# Side-chain swaps in an antibody against a Rho-binding antiterminator

The target is a Rho-binding antiterminator from Bacteroidota.

Target sequence: MKREPYHPISCDFHSELELLAMRGTACEIVYLDEKDQTRTITDQIADLYTRRKEEFLLLRNGLTIRLDRLVSVNGMALKNYC

Starting antibody Fv, with heavy (HC) and light (LC) chains each numbered sequentially: VH: QVQLVQSGAEVKKPGSSVKVSCKASGYDLDDDVIHWVRQAPGQGLEWMGWIHQHSGFTQYNEKFKGRVTITADKSTSTAYMELSSLRSEDTAVYYCARMTDSSGYWGQGTTVTVSS VL: DIQMTQSPSSLSASVGDRVTITCKASQNIGDYLAWYQQKPGKAPKSLISSGSSLQSGVPSRFSGSGSGTDFTLTISSLQPEDFATYFCQQNYSQPYTFGQGTKVEIK

The predicted pose of the binder on its target:
């Protein structure tokens, strides 16, 4: 399957993710998986990182999510941070 | 395709250490997490830990409590698992693995035999 | 630690049979369950992730169902290459744990 181009998320949303990662508290994460299906998990953000000009989060369970695949975090919807 | 190639079999004495390598090649995945899992003869699978190769973050199964160290060398796309203070019950096949929501890749396994 | 209990521990079946293997978690794990196939002397092969998502290259005769605590792997029509040991694994909470395995043998 062809990878979708990365579209950077808003700086405000990124800043919220940074705060959640620093706190180390579990958060509810809703995202689109590689098959474009909505998944929900509650876990701690272990890291936020950049690879090949794309931004990702790493969860404590070892799952990585490209930031533009996020739908919401703790009810904060990605689209509301345009 | 992603391919995980592990180092060869090892025979070790009790009290020594072993370091197993796992070299990734092929498709460069966004998911850089490498898990380590072992399987004693005739037994089930036991998760040891994982490393996120890019950041160096690790998580370990507390059962191994300071005896396991997982590292990575990003320049060679190679992860390492070192198990110290070896005991006879550490005799097992050790696997590295990458897993995503849609795919999973396992190394061929490395047999470690601990005997006097 | 979350305990994963598979049933049965072994079974005998003929080519063409429908095979069902169950996996029970000691607590709710949502759909964070994977299924693996392992043949003697070989590394495990990933079959199913997220309870029901078929991995790339896995034949459609394999299916997974369930959520919460009770999960099922089904092989709709057993083939000669399916004789192996099958494991479930939860990846909800560390340490990640595996079921004890189910050996599928030829009748």
């Amino acid at each position: 399957m062809k990878r979708e181009p990365y579209h950077p998320i808003s700086c405000d949303f990124h800043s919220e993710l940074e705060l959640l990662a620093m706190r180390g508290t579990a958060c509810e994460i809703v995202y689109l998986d590689e098959k474009d299906q909505t998944r929900t998990i509650t876990d701690q953000i272990a890291d936020l990182y950049t690879r090949r000009k794309e931004e990702f989060l790493l969860l404590r369970n070892g799952l990585t999510i490209r930031l533009d695949r996020l739908v919401s975090v703790n009810g904060m919807a990605l689209k509301n941070y345009c | 395709q992603v391919q995980l190639v592990q180092s060869g079999a090892e025979v070790k004495k009790p009290g020594s250490s072993v370091k197993v390598s796992c070299k990734a090649s092929g498709y460069d995945l966004d998911d850089d997490v490498i898990h380590w899992v072992r399987q004693a003869p005739g037994q089930g699978l036991e998760w040891m830990g994982w490393i996120h190769q890019h950041s160096g973050f690790t998580q370990y199964n507390e059962k191994f409590k300071g005896r396991v160290t997982i590292t990575a060398d990003k320049s060679t796309s190679t992860a390492y698992m070192e198990l110290s203070s070896l005991r006879s019950e550490d005799t097992a096949v050790y696997y590295c693995a990458r897993m995503t929501d849609s795919s999973g890749y396992w190394g061929q396994g490395t047999t470690v035999t601990v005997s006097s | 630690d979350i305990q994963m209990t598979q049933s049965p521990s072994s079974l005998s079946a003929s080519v063409g049979d429908r095979v069902t293997i169950t996996c029970k978690a000691s607590q709710n794990i949502g759909d964070y369950l994977a299924w693996y196939q392992q043949k003697p002397g070989k590394a495990p092969k990933s079959l199913i992730s997220s309870g029901s998502s078929l991995q790339s290259g896995v034949p459609s005769r394999f299916s997974g169902s369930g959520s919460g605590t009770d999960f099922t792997l089904t092989i709709s029509s057993l083939q000669p290459e399916d004789f192996a040991t099958y494991f479930c694994q939860q990846n909800y909470s560390q340490p990640y744990t595996f079921g004890q395995g189910t050996k599928v043998e030829i009748k």

Every structure and binding effect described here is a computed prediction, not a measurement.

## Round 1: HC D28→G + H52→F

What comes of removing an acid and trading histidine for phenylalanine?

Prediction: The pair is expected to hurt, so the starting design remains the reference, our running best. There, HC D28 forms salt bridges with target R51 and R52, while HC H52 hydrogen-bonds to target Y49 and rests against Y49 and L58. Neither replacement can make those polar bonds, but the variant cannot be placed reliably, leaving the cause uncertain.

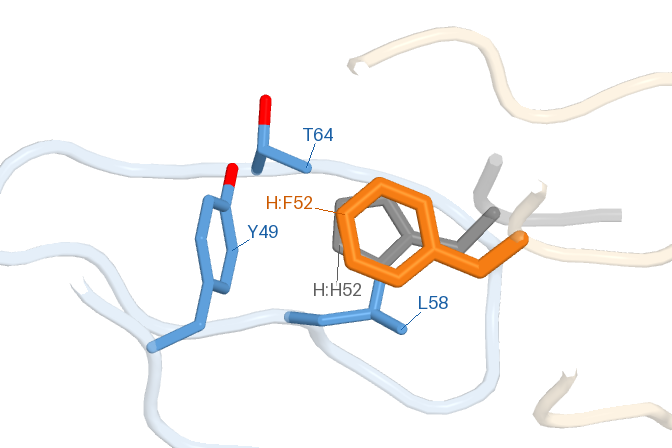
HC H52→F beside target Y49, L58 and T64, with the old side chain gray, the new one orange and target residues blue. Each close-up shows one of several predicted models, with close polar atoms joined by dashes; the discussion ignores those that don't recur across predictions.

## Round 2: HC F57→V

How does a small branched side chain compare with a ring?

Prediction: Valine is predicted to bind better and joins the reference. It keeps the contact with target L58 and leans on D47 instead of A46. Hydrogen bonds to target R51 and R60 appear elsewhere, while some contact with E34 and K35 disappears. The smaller group may let the antibody settle differently.

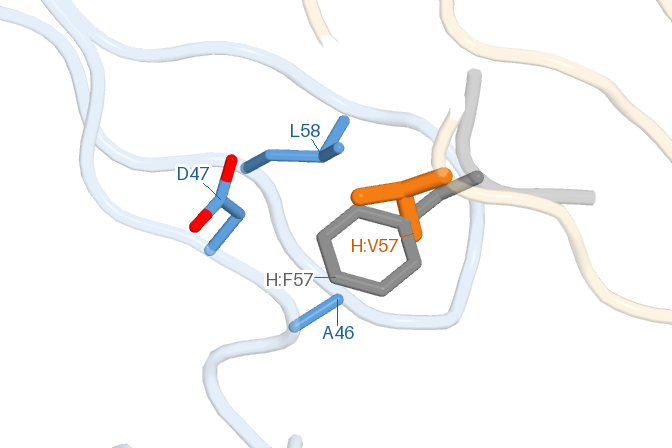
HC F57→V with target A46, D47 and L58.

## Round 3: HC Q59→P + LC S53→I

What if two polar side chains become nonpolar?

Prediction: The calculation disfavors this pair. HC Q59 and LC S53 hydrogen-bond to target R60 and R39, respectively. Proline makes no lasting contact, and isoleucine only grazes R39. Two other bonds to target R60 also vanish, so depriving these arginines of polar partners plausibly outweighs the salt bridges gained by HC D28.

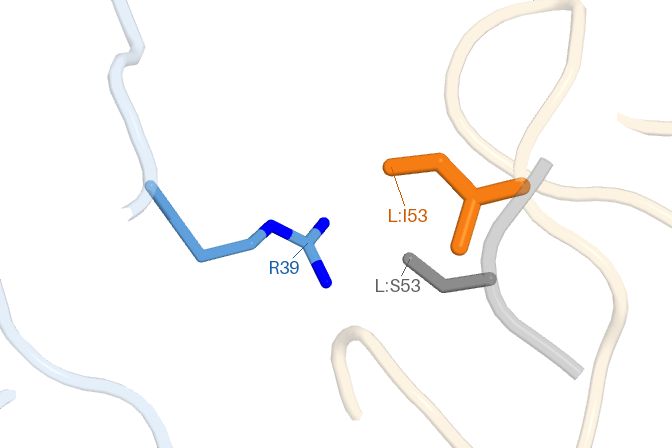
LC S53→I with target R39.

## Round 4: HC D30→E + V57→F

How does a longer acid fare alongside the original ring?

Prediction: Predicted affinity is lower, and the reference stands. HC D30 pairs with target R3 and R52 and bonds to R51 through its backbone, whereas glutamate merely brushes R51. Phenylalanine regains target A46 but reverses the swap favored in round 2. Either change could contribute.

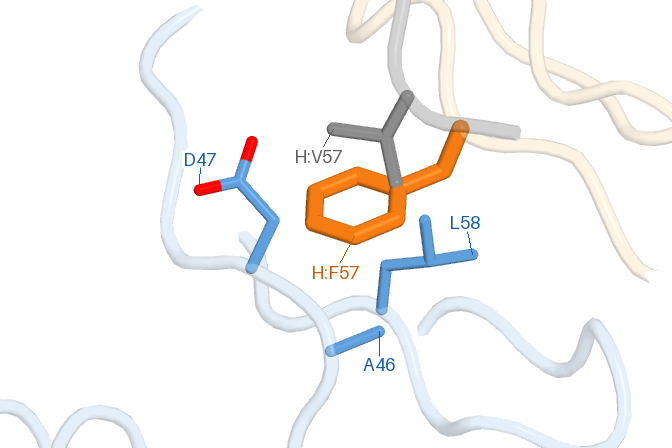
HC V57→F with target A46, D47 and L58.

## Round 5: HC V33→L + H35→Y

What does extra bulk do at these two positions?

Prediction: The variant is inferior by the score. Leucine sits against target G62 as valine does, and tyrosine, like histidine, scarcely reaches target N61. Neither finds a new partner. Elsewhere, salt bridges form but hydrogen bonds to target R51 and E34 break, suggesting that the bulk shifts the fit.

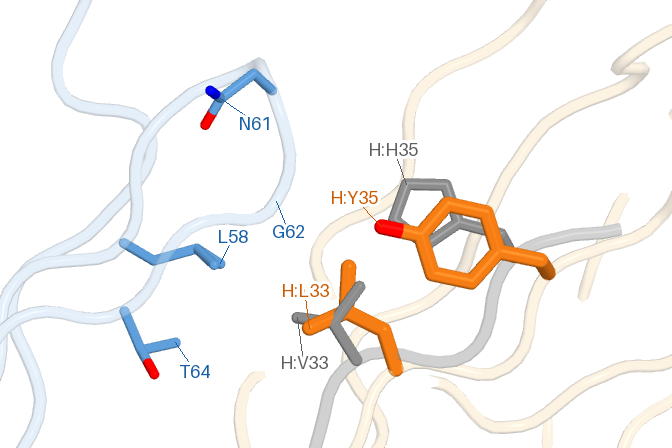
HC V33→L + H35→Y with target L58, N61, G62 and T64.

## Round 6: HC D30→E + H52→V

What happens when the longer acid accompanies a valine at HC 52?

Prediction: This design is predicted to bind far worse. Valine has neither the ring nor the nitrogens that histidine offers target Y49, and glutamate may disturb the salt bridges to target R3 and R52. These are chemical inferences only, since no trustworthy arrangement of the complex emerges.

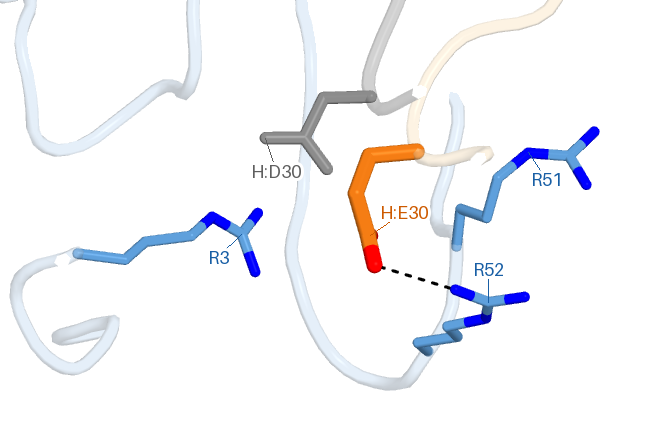
HC D30→E with target R3, R51 and R52.

## Round 7: HC L29→R + D30→G

Does it matter if the first heavy-chain loop becomes less negative?

Prediction: The design is about level by the score, and the reference is kept. Backbone hydrogen bonds from both positions to target R51 give way to glancing contact, and the HC D30 salt bridges go. These losses do not explain the tie, which hints that this aspartate is dispensable.

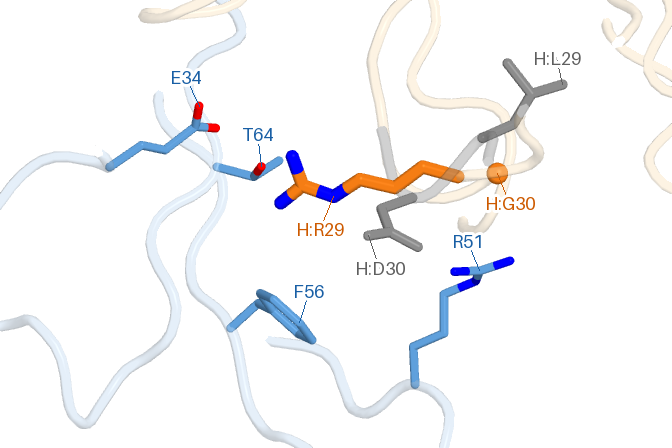
HC L29→R + D30→G with target E34, R51, F56 and T64, the old binder overlaid on the new pose.

## Round 8: HC H52→Y

How does a larger polar ring compare with histidine?

Prediction: Tyrosine is expected to hurt. It still hydrogen-bonds to target Y49 and lies against Y49 and L58, and HC D31 even gains salt bridges. The contacts leave the drop unexplained, though histidine's compact shape may fit better.

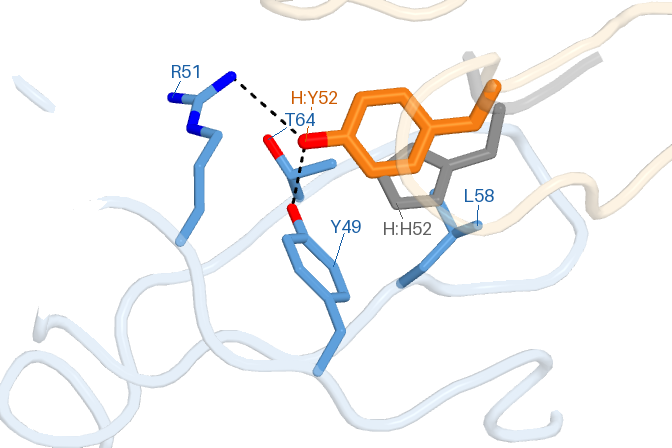
HC H52→Y with target Y49, R51, L58 and T64.

## Round 9: HC H54→F + S55→T

What follows from making two neighbors more hydrophobic?

Prediction: Predicted affinity is higher, and both swaps enter the reference. Phenylalanine gives up histidine's hydrogen bond to the target T50 backbone but stays against Y49 and R51. Serine only skims target D47, whereas threonine meets Y49. HC D28 and D31 also gain salt bridges to target R51. Fuller cover of that tyrosine may help, though neither swap can be credited alone.

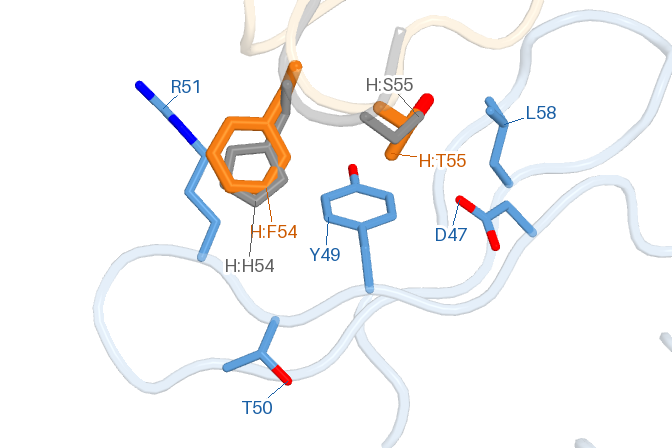
HC H54→F + S55→T with target D47, Y49, T50, R51 and L58.

## Round 10: HC D31→V + V33→I

How does added hydrocarbon fare in the first heavy-chain loop?

Prediction: The pair is disfavored by the calculation. Valine forfeits the HC D31 salt bridge to target R51, while isoleucine simply preserves the contact with target G62. The lost charge pair is a plausible cost despite gains elsewhere, but this is also another setback involving a larger HC 33.

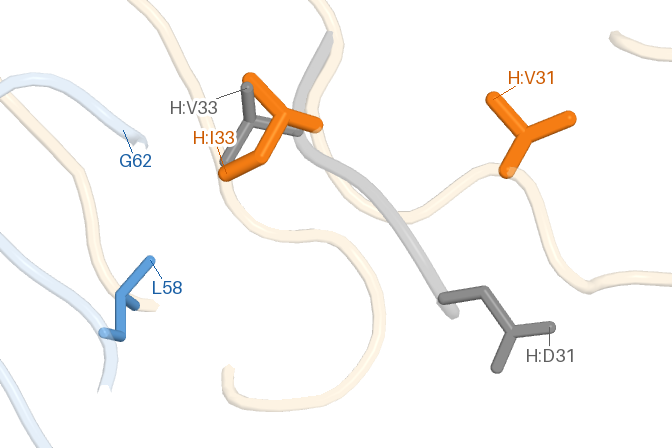
HC D31→V + V33→I with target L58 and G62, the old binder overlaid on the new pose.

## Round 11: LC S53→G + Y92→F

What are two light-chain hydroxyl groups worth?

Prediction: Predicted affinity is essentially unchanged, and neither swap is kept. In this reference, LC S53 and Y92 only brush target K35 and T42, respectively. Their replacements make no persistent contact, so there seems to be little to lose.

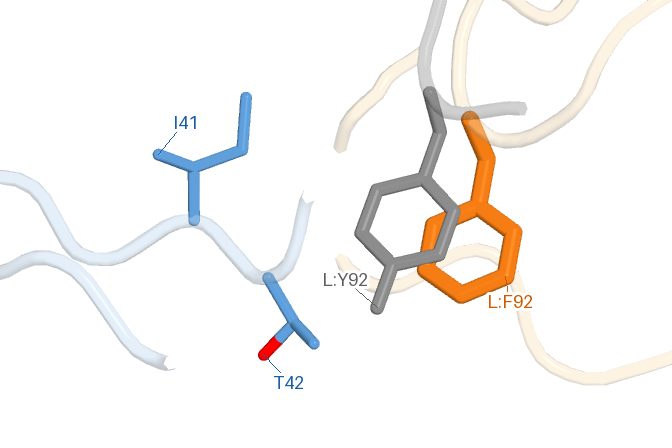
LC Y92→F with target I41 and T42.

## Round 12: LC G30→N + Y96→T

What if one loop gains a side chain while another sheds a ring?

Prediction: The result is far superior by the score and becomes the reference. Asparagine hydrogen-bonds to the target T40 backbone, where glycine has no steady partner. Threonine abandons tyrosine's packing against target N61 and its bonds to the R60 and N61 backbones.

Meanwhile, HC D101 engages target Y31 and R39, and LC Y32 settles against that same arginine. A new anchor, a fit freed by the missing ring, or both could explain the gain.

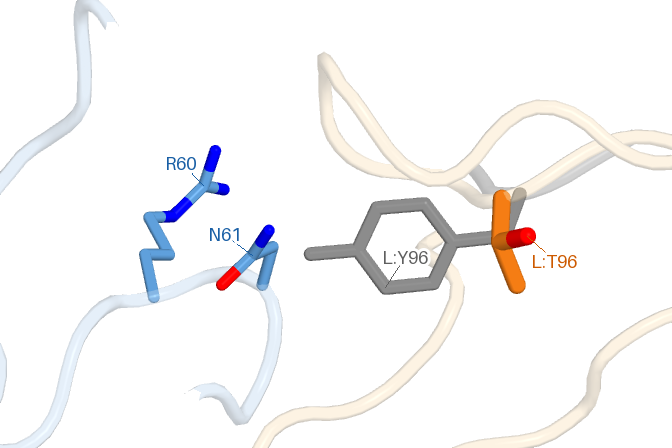
LC Y96→T with target R60 and N61.

## Round 13: HC S103→E + LC Q94→V

What is the effect of adding an acid and removing an amide?

Prediction: The calculation has no clear preference, so the reference holds. Neither residue at HC 103 steadily touches the target. At LC 94, valine loses glutamine's hydrogen bonds to target R60 but nestles against both R60 and N61, perhaps an even trade.

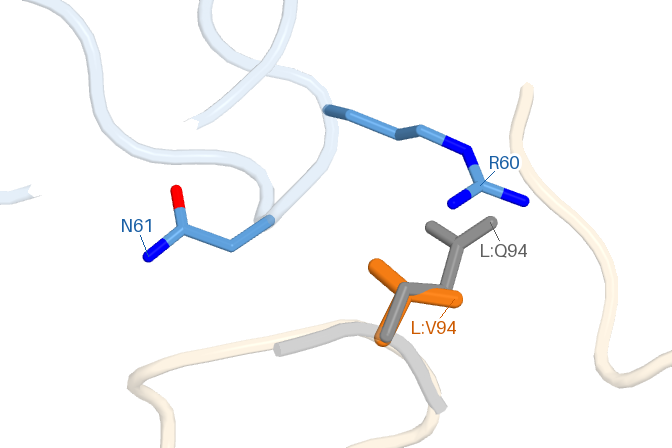
LC Q94→V with target R60 and N61.

## Round 14: LC Y92→L

How does leucine compare with tyrosine here?

Prediction: Leucine is predicted to bind worse. It retains contact with target I41 but cannot make tyrosine's hydrogen bond to the T42 backbone, and neighboring LC N91 loses its hold on target N61. Phenylalanine is tolerated in round 11, so either the ring matters or the hydroxyl counts only in the newer fit.

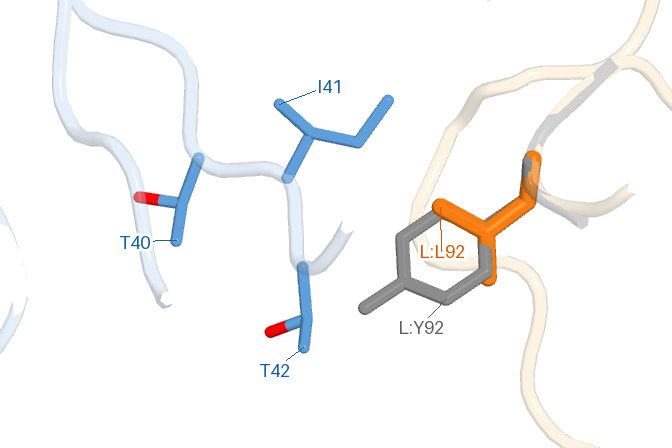
LC Y92→L with target T40, I41 and T42.

## Round 15: LC Q94→V

What does this valine do by itself?

Prediction: It is expected neither to help nor to hurt, and glutamine stays. Hydrogen bonds to target R60 again give way to packing against R60 and N61. This suggests that round 13 is not hiding two opposing effects.

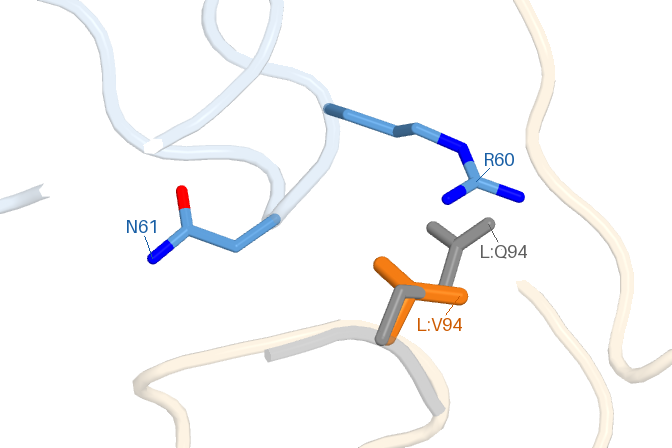
LC Q94→V beside target R60 and N61.

## The final design

The best design overall comes from round 12 and is predicted to bind far better than the start, with a confidently modelled interface. It carries HC H54→F + S55→T + F57→V and LC G30→N + Y96→T.

Final sequence: VH: QVQLVQSGAEVKKPGSSVKVSCKASGYDLDDDVIHWVRQAPGQGLEWMGWIHQFTGVTQYNEKFKGRVTITADKSTSTAYMELSSLRSEDTAVYYCARMTDSSGYWGQGTTVTVSS VL: DIQMTQSPSSLSASVGDRVTITCKASQNINDYLAWYQQKPGKAPKSLISSGSSLQSGVPSRFSGSGSGTDFTLTISSLQPEDFATYFCQQNYSQPTTFGQGTKVEIK

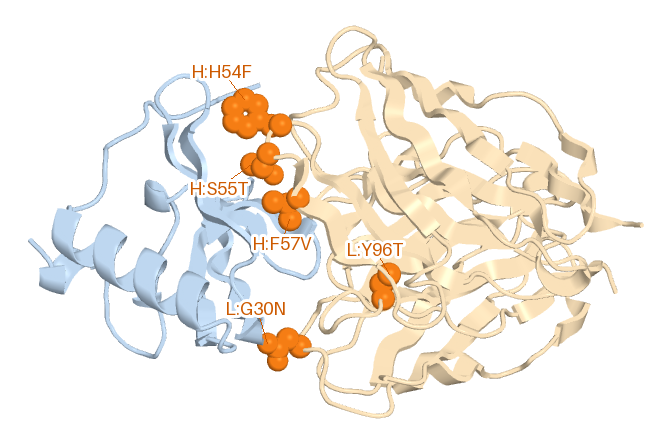
The whole final complex, with the target pale blue, the binder pale orange and side chains that differ from the start as orange spheres.

## What this target wants

Around target Y49 and L58, the predictions favor closely fitted packing: histidine at HC 52, a small hydrophobic valine at HC 57, and phenylalanine with threonine at HC 54 and 55. HC W50, never swapped, spans target L58 and R60 through G62.

The target's arginines are modelled with acidic or polar partners. HC D28, D30 and D31 surround target R51, HC D101 and LC D31 pair with target R39, and HC Q59 bonds to target R60. Along target T40 to T42, the favored design offers hydrogen bonds to the backbone from LC N30, Y32 and Y92, with the asparagine arriving alongside a small threonine at LC 96. LC 94 accepts glutamine or valine.

The predictions argue against replacing HC H52, restoring the ring at HC 57 or putting leucine at LC 92. More tentatively, since the evidence comes from paired swaps, they discourage glutamate at HC 30, extra bulk at HC 33 and 35, and nonpolar replacements for HC D31 or Q59.